Target, an EF-hand domain-containing protein: MAEQLTEEQITEYKEAFALFDKDDDGSIKTKELGTIMRSLGQNPTEADLKDMINEVDPDGNGTIDFSGFLIVMATKMKSTDSDEEIRDAFRVFDKAGDGFISTAKLRHVMTSLGEKLTDEEVDEMIREADMNGDGQVNYEAFAQMLTAK

Starting antibody Fv: VH: DVQLQESGPSLVKPSQTLSLTCSVTGDSITSGLWSWIRKFPGNRLEYMGYVFETGSTYYNPSLKSRISITRDTSKNQYYLDLNSVTTEDTATYYCANGVGTYWGQGTLVTVSA VL: DIVLTQSPATLSVTPGNSVSLSCRASQSVDSQLHWYQQKSHESPRLLIKAADELASGIPSRFSGSGSGTDFTLSINSVETEDFGMYFCQQSFVKPITFGGGTKLEIK

The two are predicted to dock like this:
């Protein structure tokens, strides 16, 4: 699971948090959450930010301390590990180690992982990924297409 | 109240190392970010780098391997070393908390033969 | 590097009048734009943090606005102690950079 933040990551996040803590009081404004995440290379949506703020500032105090920021970043790491979980699932079906998976197996992997895409969306992505029409898909390219969405 | 005070030589010869001390009172340098910033003749400010509470450092790439920022937590002091100085390093040097929350009074360092 | 362009370079004003100082970033810095005042023979002093938050101890005649690339420092009813240099700084993307400054002087 994506809950593991290394000591190096925690230090990196505290350093970034300190750059935003202009009063040096251990907190930042909730409205700055998106900005600090973007400074760290993340790209949260407005819906993501709203959910994160509601989780770590449920009383609406308008501030987040470093503990709350860590919770947000650990949640984001879970999303990243979910992307790696998808890639790992594809690797299981690549017995030849050549980086390809059949379209039938690709659909099975997507169903097994409980992806929230409709059947029509999956079909469209498979068609885009199967450029040659030969029923074989480069699954790293497909995974990148899926995670970019 | 956090106070910062720079000390060191006001004159340094080209090719030598410029060394400055920042003495901090009212807060521990084991908490937060502790920076060096300089102001050149002509009112141009340059953020040089910082030492973070863990001892890790960040340096402006424009200074590359010439800069070193260190600290002595038992004295609550942190230091700037700038190697191989030229006349273009003549500036007023400030220590600062964070990216500029509190500033020292500044010390003018002239690099001249 | 993000370049911050401050305008005008010099602004002459009669005390009691209001002024606006501009800072433009070469790319978005979101809201991580700070304003400093530096009077002759003094150190810089933080005025505005994160585009629009007044720093502790700063008079309410100072205010900041903007986001992304265009930022403004406003001084309502300039007082004689307000004359000096004003700098903007971005801390969104390393390296941290400053603008070239605006000199506020008596007309």
């Amino acid at each position: 699971m994506a809950e593991q933040l290394t000591e190096e990551q925690i230090t990196e996040y505290k350093e970034a948090f300190a750059l935003f803590d202009k009063d040096d009081d251990g907190s930042i404004k909730t409205k700055e959450l998106g900005t600090i995440m973007r400074s760290l290379g993340q790209n949260p949506t407005e819906a993501d930010l709203k959910d994160m703020i509601n989780e770590v500032d449920p009383d609406g105090n308008g501030t987040i301390d470093f503990s709350g920021f860590l919770i947000v970043m650990a949640t984001k790491m879970k999303s990243t590990d979910s992307d790696e979980e998808i890639r790992d699932a594809f690797r299981v079906f690549d017995k030849a180690g050549d980086g390809f998976i059949s379209t039938a197996k690709l659909r099975h992997v997507m169903t097994s992982l409980g992806e929230k895409l409709t059947d029509e969306e999956v079909d469209e992505m498979i068609r885009e990924a199967d450029m040659n029409g030969d029923g074989q898909v480069n699954y790293e390219a497909f995974a990148q297409m899926l995670t970019a969405k | 109240d956090v106070q910062l005070q720079e000390s060191g030589p006001s004159l340094v010869k080209p090719s030598q190392t410029l060394s400055l001390t920042c003495s901090v009172t009212g807060d521990s340098i084991t908490s937060g970010l502790w920076s060096w910033i300089r102001k050149f003749p002509g009112n141009r400010l340059e953020y040089m780098g910082y030492v973070f509470e863990t001892g890790s450092t960040y340096y402006n790439p424009s200074l590359k391997s010439r800069i070193s920022i260190t600290r002595d937590t038992s004295k609550n002091q942190y230091y700037l070393d700038l190697n191989s100085v030229t006349t273009e390093d003549t500036a007023t040097y400030y220590c600062a908390n964070g990216v500029g929350t509190y500033w020292g009074q500044g010390t003018l360092v002239t690099v001249s033969a | 590097d993000i370049v911050l362009t401050q305008s005008p370079a010099t602004l002459s004003v009669t005390p009691g009048n209001s002024v606006s100082l501009s800072c433009r970033a070469s790319q978005s810095v979101d809201s991580q734009l700070h304003w400093y005042q530096q009077k002759s023979h003094e150190s810089p002093r933080l005025l505005i943090k994160a585009a629009d938050e007044l720093a502790s101890g700063i008079p309410s005649r100072f205010s900041g606005s903007g986001s992304g690339t265009d930022f403004t420092l406003s001084i309502n009813s300039v007082e004689t102690e307000d004359f000096g240099m004003y700098f903007c700084q971005q801390s969104f993307v390393k390296p941290i950079t400053f603008g070239g400054g605006t000199k506020l002087e008596i007309k």

The site spanned target helices and a charged loop. The heavy chain lay against T11, K14, E15, A18 and L19, the light chain faced F20, K31, E32, T35, R38 and S39, and both approached the loop carrying K22, D23 and D24. Binder residues are always marked heavy or light and numbered sequentially along each chain; unmarked residues belong to the target.

All structures and outcomes here were computed, and none was measured in an assay. Each trial mutated the best design so far, called the template.

## Trial 1: light 30

The mutation was D to E at light position 30, where aspartate lay against T35, hydrogen-bonded to it and formed a salt bridge with R38. Given this change, the variant was expected to surpass the template in binding, and it replaced it. Glutamate kept the same partners. Light K49 gained packing against D23 and light E53 against K29, while light F92 left R38. The extra methylene may have let the light chain settle more comfortably.

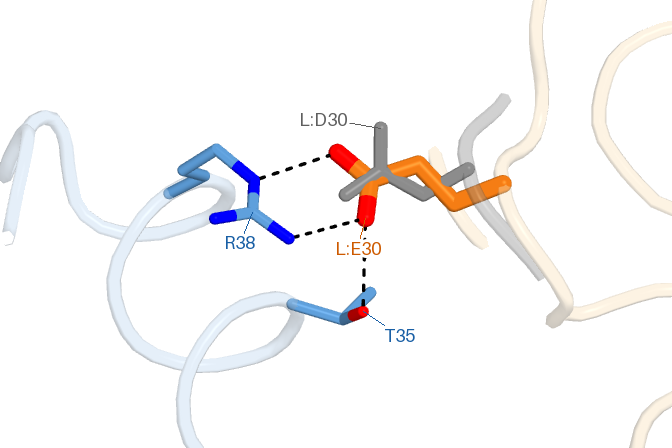
Light D30E beside T35 and R38, with the old side chain gray, the new one orange and target residues blue. Throughout, dashed lines are the polar contacts of just the one model drawn; the text follows the consensus of the predictions, so the two can differ.

## Trial 2: heavy 52, light 52

F to Y at heavy position 52 came with D to N at light position 52. The phenylalanine had rested on K14, E15 and A18, and the aspartate had paired with K31. With both applied, predicted binding went down sharply, and the template stayed. No reliable pose emerged, so a crowded hydroxyl and a lost charge remained only possible explanations.

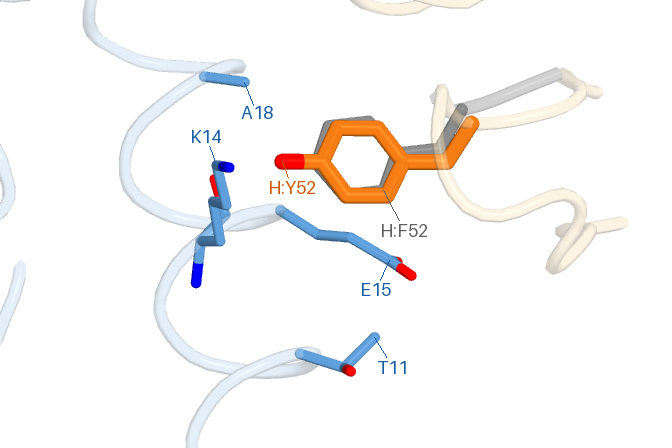
Heavy F52Y with T11, K14, E15 and A18.

## Trial 3: heavy 52

F to L at heavy position 52 replaced the same ring over K14, E15 and A18. For this variant, the modelled interface bound about as well as before, and the template was kept. Leucine still touched K14 and E15 but not A18, and heavy S56 lost its hydrogen bond to E15. Neither that bond nor an aromatic ring appeared essential.

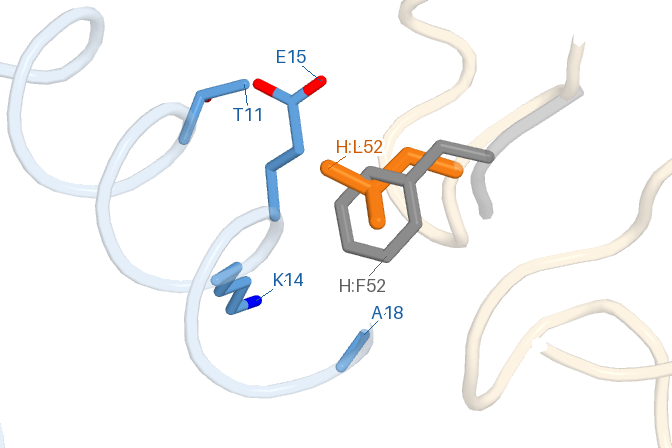
Heavy F52L with T11, K14, E15 and A18.

## Trial 4: light 52

D to F at light position 52 exchanged a salt-bridge partner of K31 for an aromatic ring. So mutated, the binder was predicted to bind less strongly and was set aside. Phenylalanine found no lasting contact, and light E53 also lost its bridge to K31, suggesting that this lysine needed acidic neighbours.

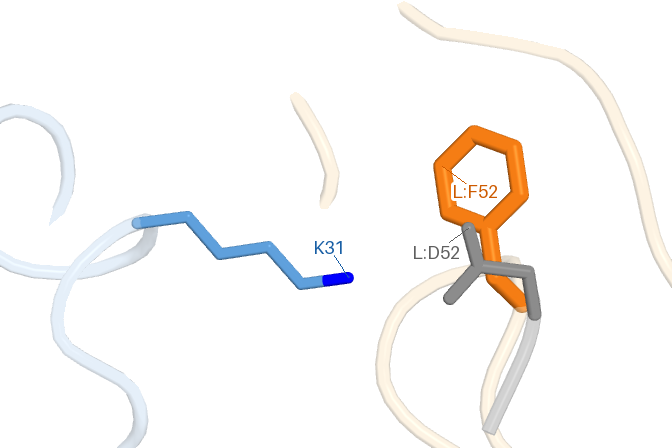
Light D52F beside K31.

## Trial 5: heavy 56 and 100

S to D at heavy position 56 accompanied G to A at heavy position 100. The serine had hydrogen-bonded to E15; the glycine had no persistent partner. Given these mutations, the variant was expected to fall far short of the template. It could not be placed with confidence. Repulsion from E15 or strain in the heavy loop could have contributed, but neither was isolated.

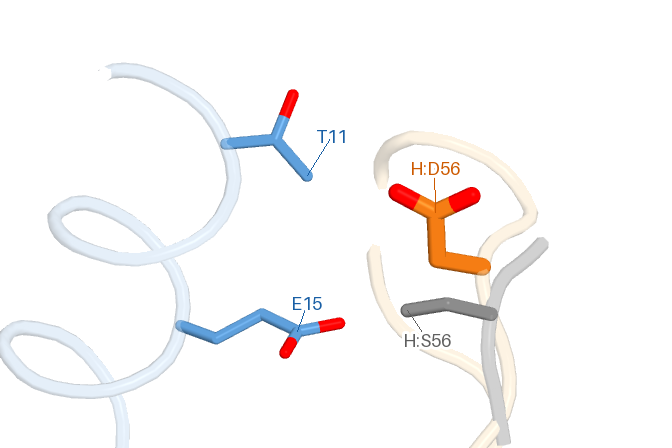
Heavy S56D near T11 and E15.

## Trial 6: heavy 53, light 91

E to D at heavy position 53 was combined with S to F at light position 91. The glutamate had packed and paired with K14, while the serine only grazed L19. With these applied, computed binding went down. Aspartate preserved the K14 contacts, and phenylalanine merely brushed L19 and F20. Heavy T54 left T11, heavy S56 lost its bond to E15, and D23 lost packing from light K49 while nearing the like-charged light E53. Either a shorter acid or a bulkier ring might have disturbed the fit.

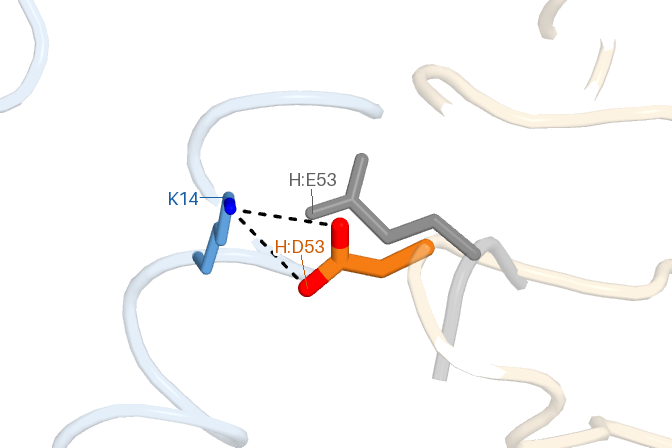
Heavy E53D beside K14.

## Trial 7: heavy 50 and 101

The mutations were Y to M at heavy position 50 and T to Y at heavy position 101. The tyrosine had touched and hydrogen-bonded to E15, and the threonine had bonded to the K22 backbone. For this variant, the interface was predicted to bind far worse. No dependable structure showed why, although each mutation removed a hydroxyl that may have served as an anchor.

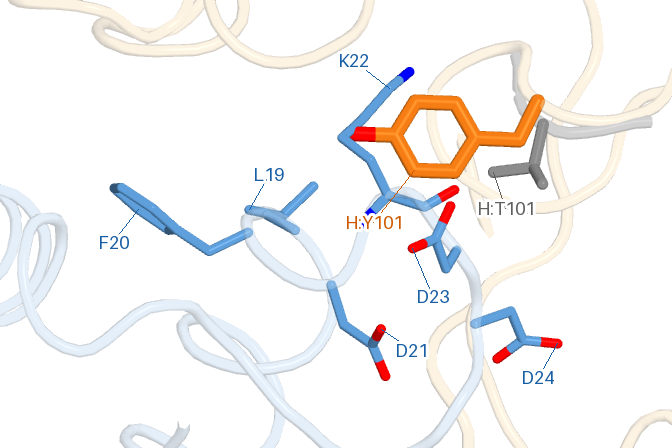
Heavy T101Y, laid onto the template's pose, with L19, F20 and D21 to D24.

## Trial 8: heavy 52, light 92

F to L at heavy position 52 returned with F to W at light position 92. The heavy ring had covered K14, E15 and A18, and the light ring T35 and S39. Changed this way, the binder was expected to bind less strongly. Leucine behaved as before. Tryptophan added contact with R38, heavy N97 met D24 and light E53 packed against K31, but light E30 lost its hydrogen bond to T35. Since leucine alone had been roughly neutral, the larger tryptophan was the likelier cause.

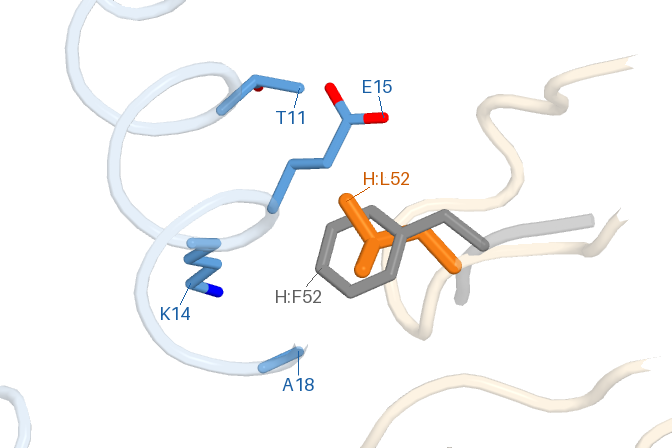
Heavy F52L amid T11, K14, E15 and A18.

## Trial 9: light 34 and 49

H to Q at light position 34 joined K to Y at light position 49, in the framework. Both old residues had touched K22, and the lysine had also packed and paired with D23. Given the pair, the variant was expected to surpass the template, and both mutations were carried forward. Glutamine stayed against K22, while tyrosine spread across K22, D23 and K29 and hydrogen-bonded to D23. Light Q32 gained a bond to K22, and light E53 no longer sat near the acidic E32. Removing a positive charge from among target lysines plausibly helped, though the two contributions were not separated.

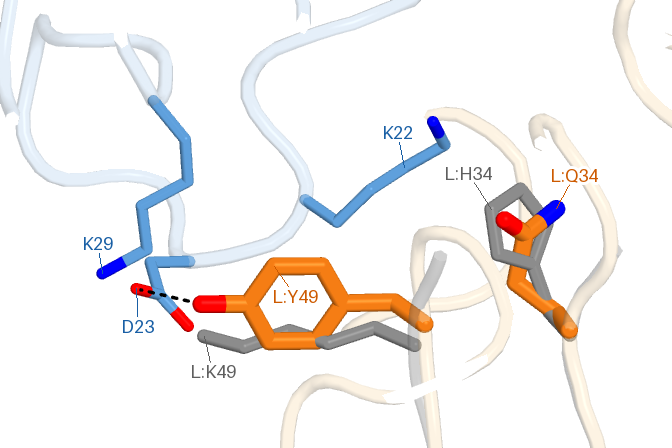
Light K49Y and light H34Q with K22, D23 and K29.

## Trial 10: light 53 and 96

E to Y at light position 53 came with I to Y at light position 96. The glutamate had lain against K29 and K31, bridging to the latter; the isoleucine scarcely reached L19. With both applied, predicted binding went down. Light Y53 retained only K29. Light Y96 met L19 and light S91 bonded to K22, but packing against R38 and S39 was lost elsewhere. The gains perhaps failed to repay the missing salt bridge.

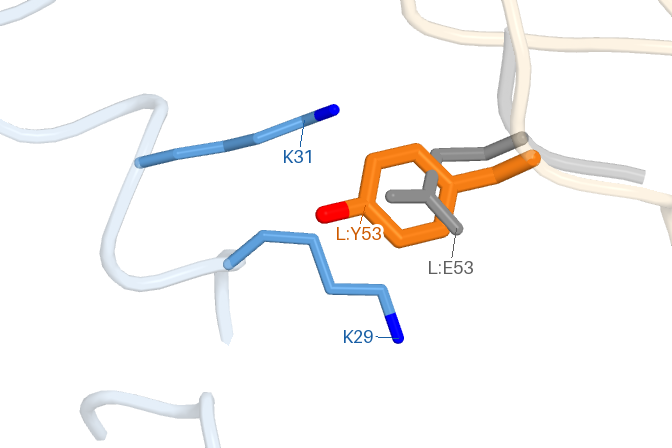
Light E53Y beside K29 and K31.

## Trial 11: heavy 97, light 31

N to G at heavy position 97 accompanied S to L at light position 31. The asparagine had just brushed D24, and the serine had made no stable contact. For this variant, the modelled interface bound better, and it became the template. Leucine packed against K31. Glycine had no lasting partner, but heavy Y102 now hydrogen-bonded to D24, and light S91 replaced light Q32 in bonding to K22. Leucine may have covered the lysine's hydrocarbon stem, and glycine may have let the heavy loop adjust; either could have mattered.

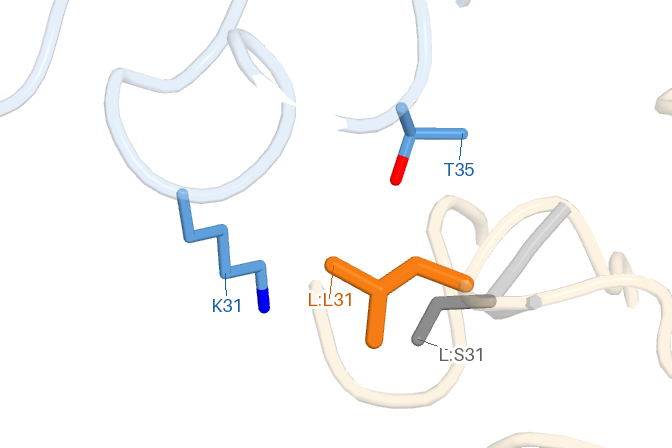
Light S31L near K31 and T35.

## Trial 12: heavy 33, light 92

The mutations were L to H at heavy position 33 and F to R at light position 92. The leucine had rested on A18 and L19, the phenylalanine on T35 and S39. So altered, the binder was predicted to bind much less strongly. Histidine touched E15, A18 and L19, but heavy Y50 lost L19 and heavy F52 lost A18. Arginine gave up the ring's packing and approached the like-charged R38. Both patches seemed to prefer nonpolar cover, though the loss could not be apportioned.

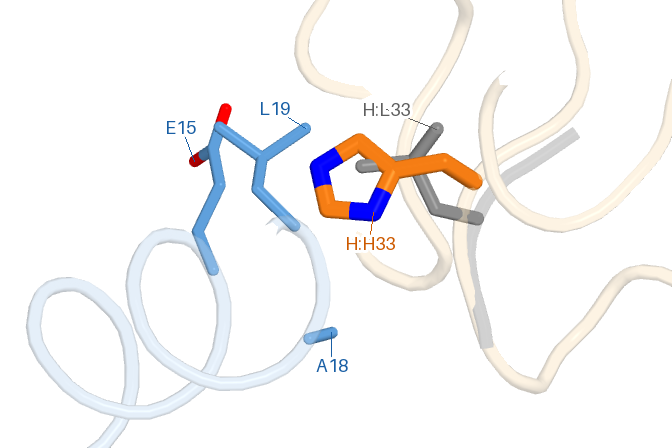
Heavy L33H with E15, A18 and L19.

## Trial 13: light 49 and 94

Y to K at light position 49 was paired with K to R at light position 94. The tyrosine had covered K22, D23 and K29; the lysine had only skimmed E15 and L19. Given these changes, the variant was expected to fall well short of the template. Light K49 bridged to D23 and light R94 to E15, yet the tyrosine's contact with K29 vanished, heavy Y102 left D24, and light E53 again neared E32. New salt bridges apparently could not offset a poorer fit around the loop.

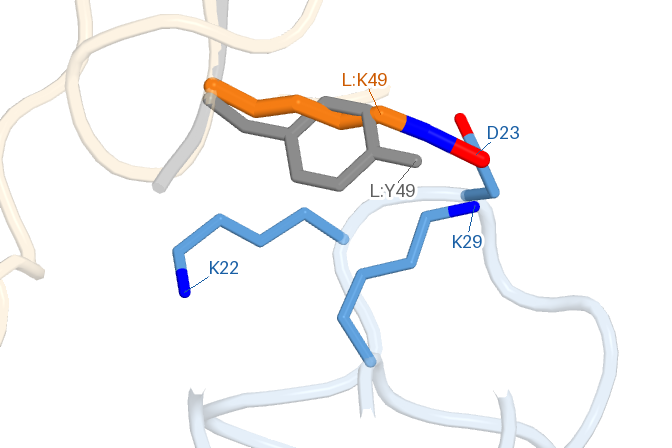
Light Y49K with K22, D23 and K29.

## Trial 14: heavy 53

E to P at heavy position 53 replaced the residue that packed and paired with K14. With this applied, computed binding dropped steeply. Proline touched A18 and the pose shifted, parting heavy Y50 from E15 and heavy F52 from K14. The missing charge, proline's rigid backbone or both probably unseated the loop.

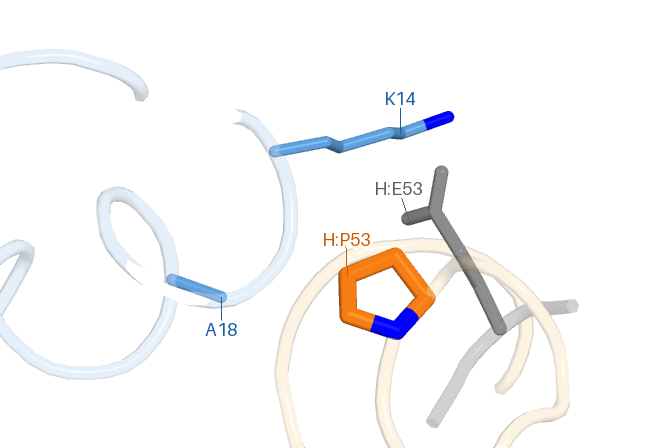
Heavy E53P near K14 and A18.

## Trial 15: heavy 53, light 53

E to Q was made at position 53 of both chains. The heavy glutamate had bridged to K14, and the light one by now to both K29 and K31. For this variant, the interface was predicted to bind far worse. Heavy Q53 still touched K14 and light Q53 touched K29, but their salt bridges were gone. Because glutamine nearly matches glutamate in shape, the result pointed to charge at one or both positions.

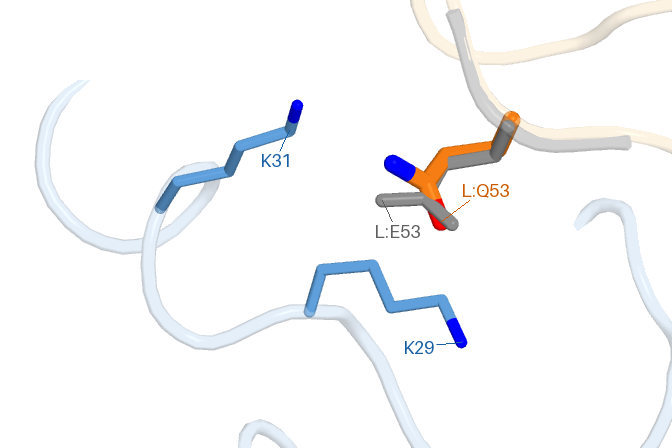
Light E53Q beside K29 and K31.

## Trial 16: light 91 and 92

S to Q at light position 91 came with F to S at light position 92. The serine had hydrogen-bonded to K22, and the phenylalanine had covered T35 and S39. So mutated, the binder was expected to bind far less strongly. Glutamine bonded to K22 and the L19 backbone, but light S92 found no steady partner, and heavy V99 and light E30 lost packing against K22 and R38, respectively. Added hydrogen bonding seemed a poor exchange for that packing.

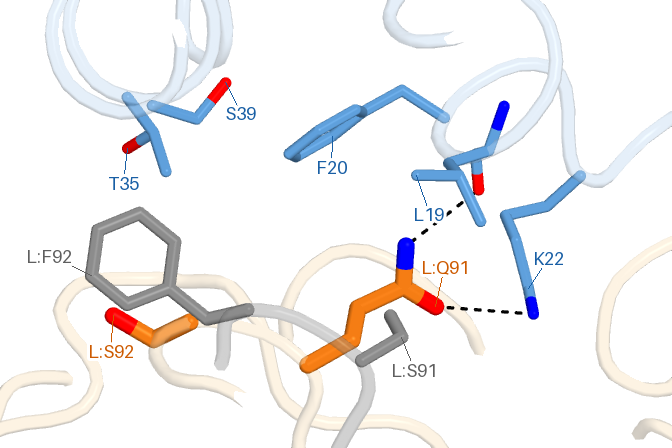
Light S91Q and light F92S with L19, F20, K22, T35 and S39.

## Trial 17: light 91

S to P at light position 91 replaced the serine bonded to K22. Given this mutation, the variant was expected to fall far short of the template. Proline touched K22 without a hydrogen bond, and light E30 lost its packing against R38. The absent hydroxyl or a stiffened loop was the likely cause.

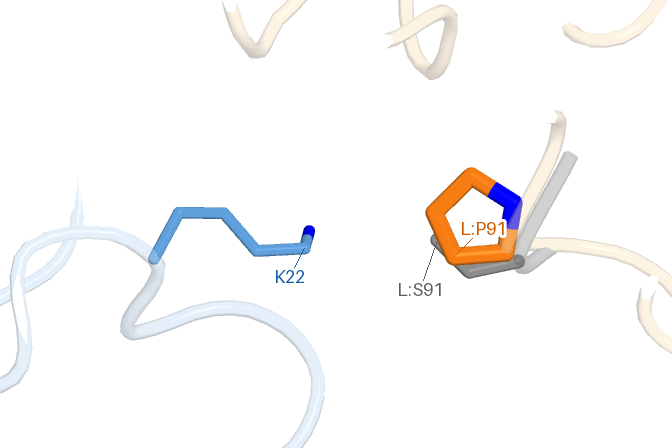
Light S91P beside K22.

## The resulting design

The best design was the template from trial 11: VH: DVQLQESGPSLVKPSQTLSLTCSVTGDSITSGLWSWIRKFPGNRLEYMGYVFETGSTYYNPSLKSRISITRDTSKNQYYLDLNSVTTEDTATYYCAGGVGTYWGQGTLVTVSA VL: DIVLTQSPATLSVTPGNSVSLSCRASQSVELQLQWYQQKSHESPRLLIYAADELASGIPSRFSGSGSGTDFTLSINSVETEDFGMYFCQQSFVKPITFGGGTKLEIK

It carried heavy N97G and light D30E, S31L, H34Q and K49Y. Its interface was modelled with confidence, and it was predicted to bind far better than the starting antibody.

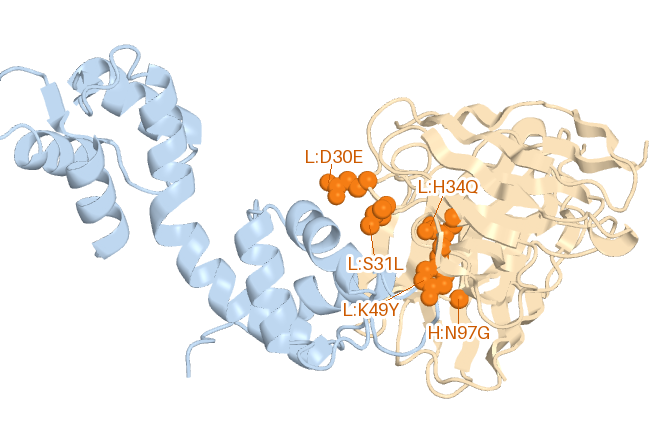
The whole final complex, with the target pale blue, the binder pale orange and side chains that differ from the start as orange spheres.

The predictions favored acids facing the target's basic residues: heavy E53 at K14, light E30 at R38, light D52 at K31, and light E53 at K29 and K31. Around the target loop they favored neutral hydrogen-bonding groups, with light Q34, light S91 and heavy T101 at K22 and heavy Y102 at D24, alongside the broad ring of light Y49. The preferred design also kept heavy Y50 bonded to E15 and placed nonpolar side chains over the helices: heavy L33, light L31, light F92, and phenylalanine at heavy 52, where leucine alone had been tolerated.

The predictions disfavored neutralizing the acids, and placing proline at heavy 53 or light 91. Paired mutations argued, less certainly, against an acid near E15, a base near R38 or at light 49, and extra bulk at light 91 or 92. New contacts did not raise predicted binding when they came at the cost of the fit around them.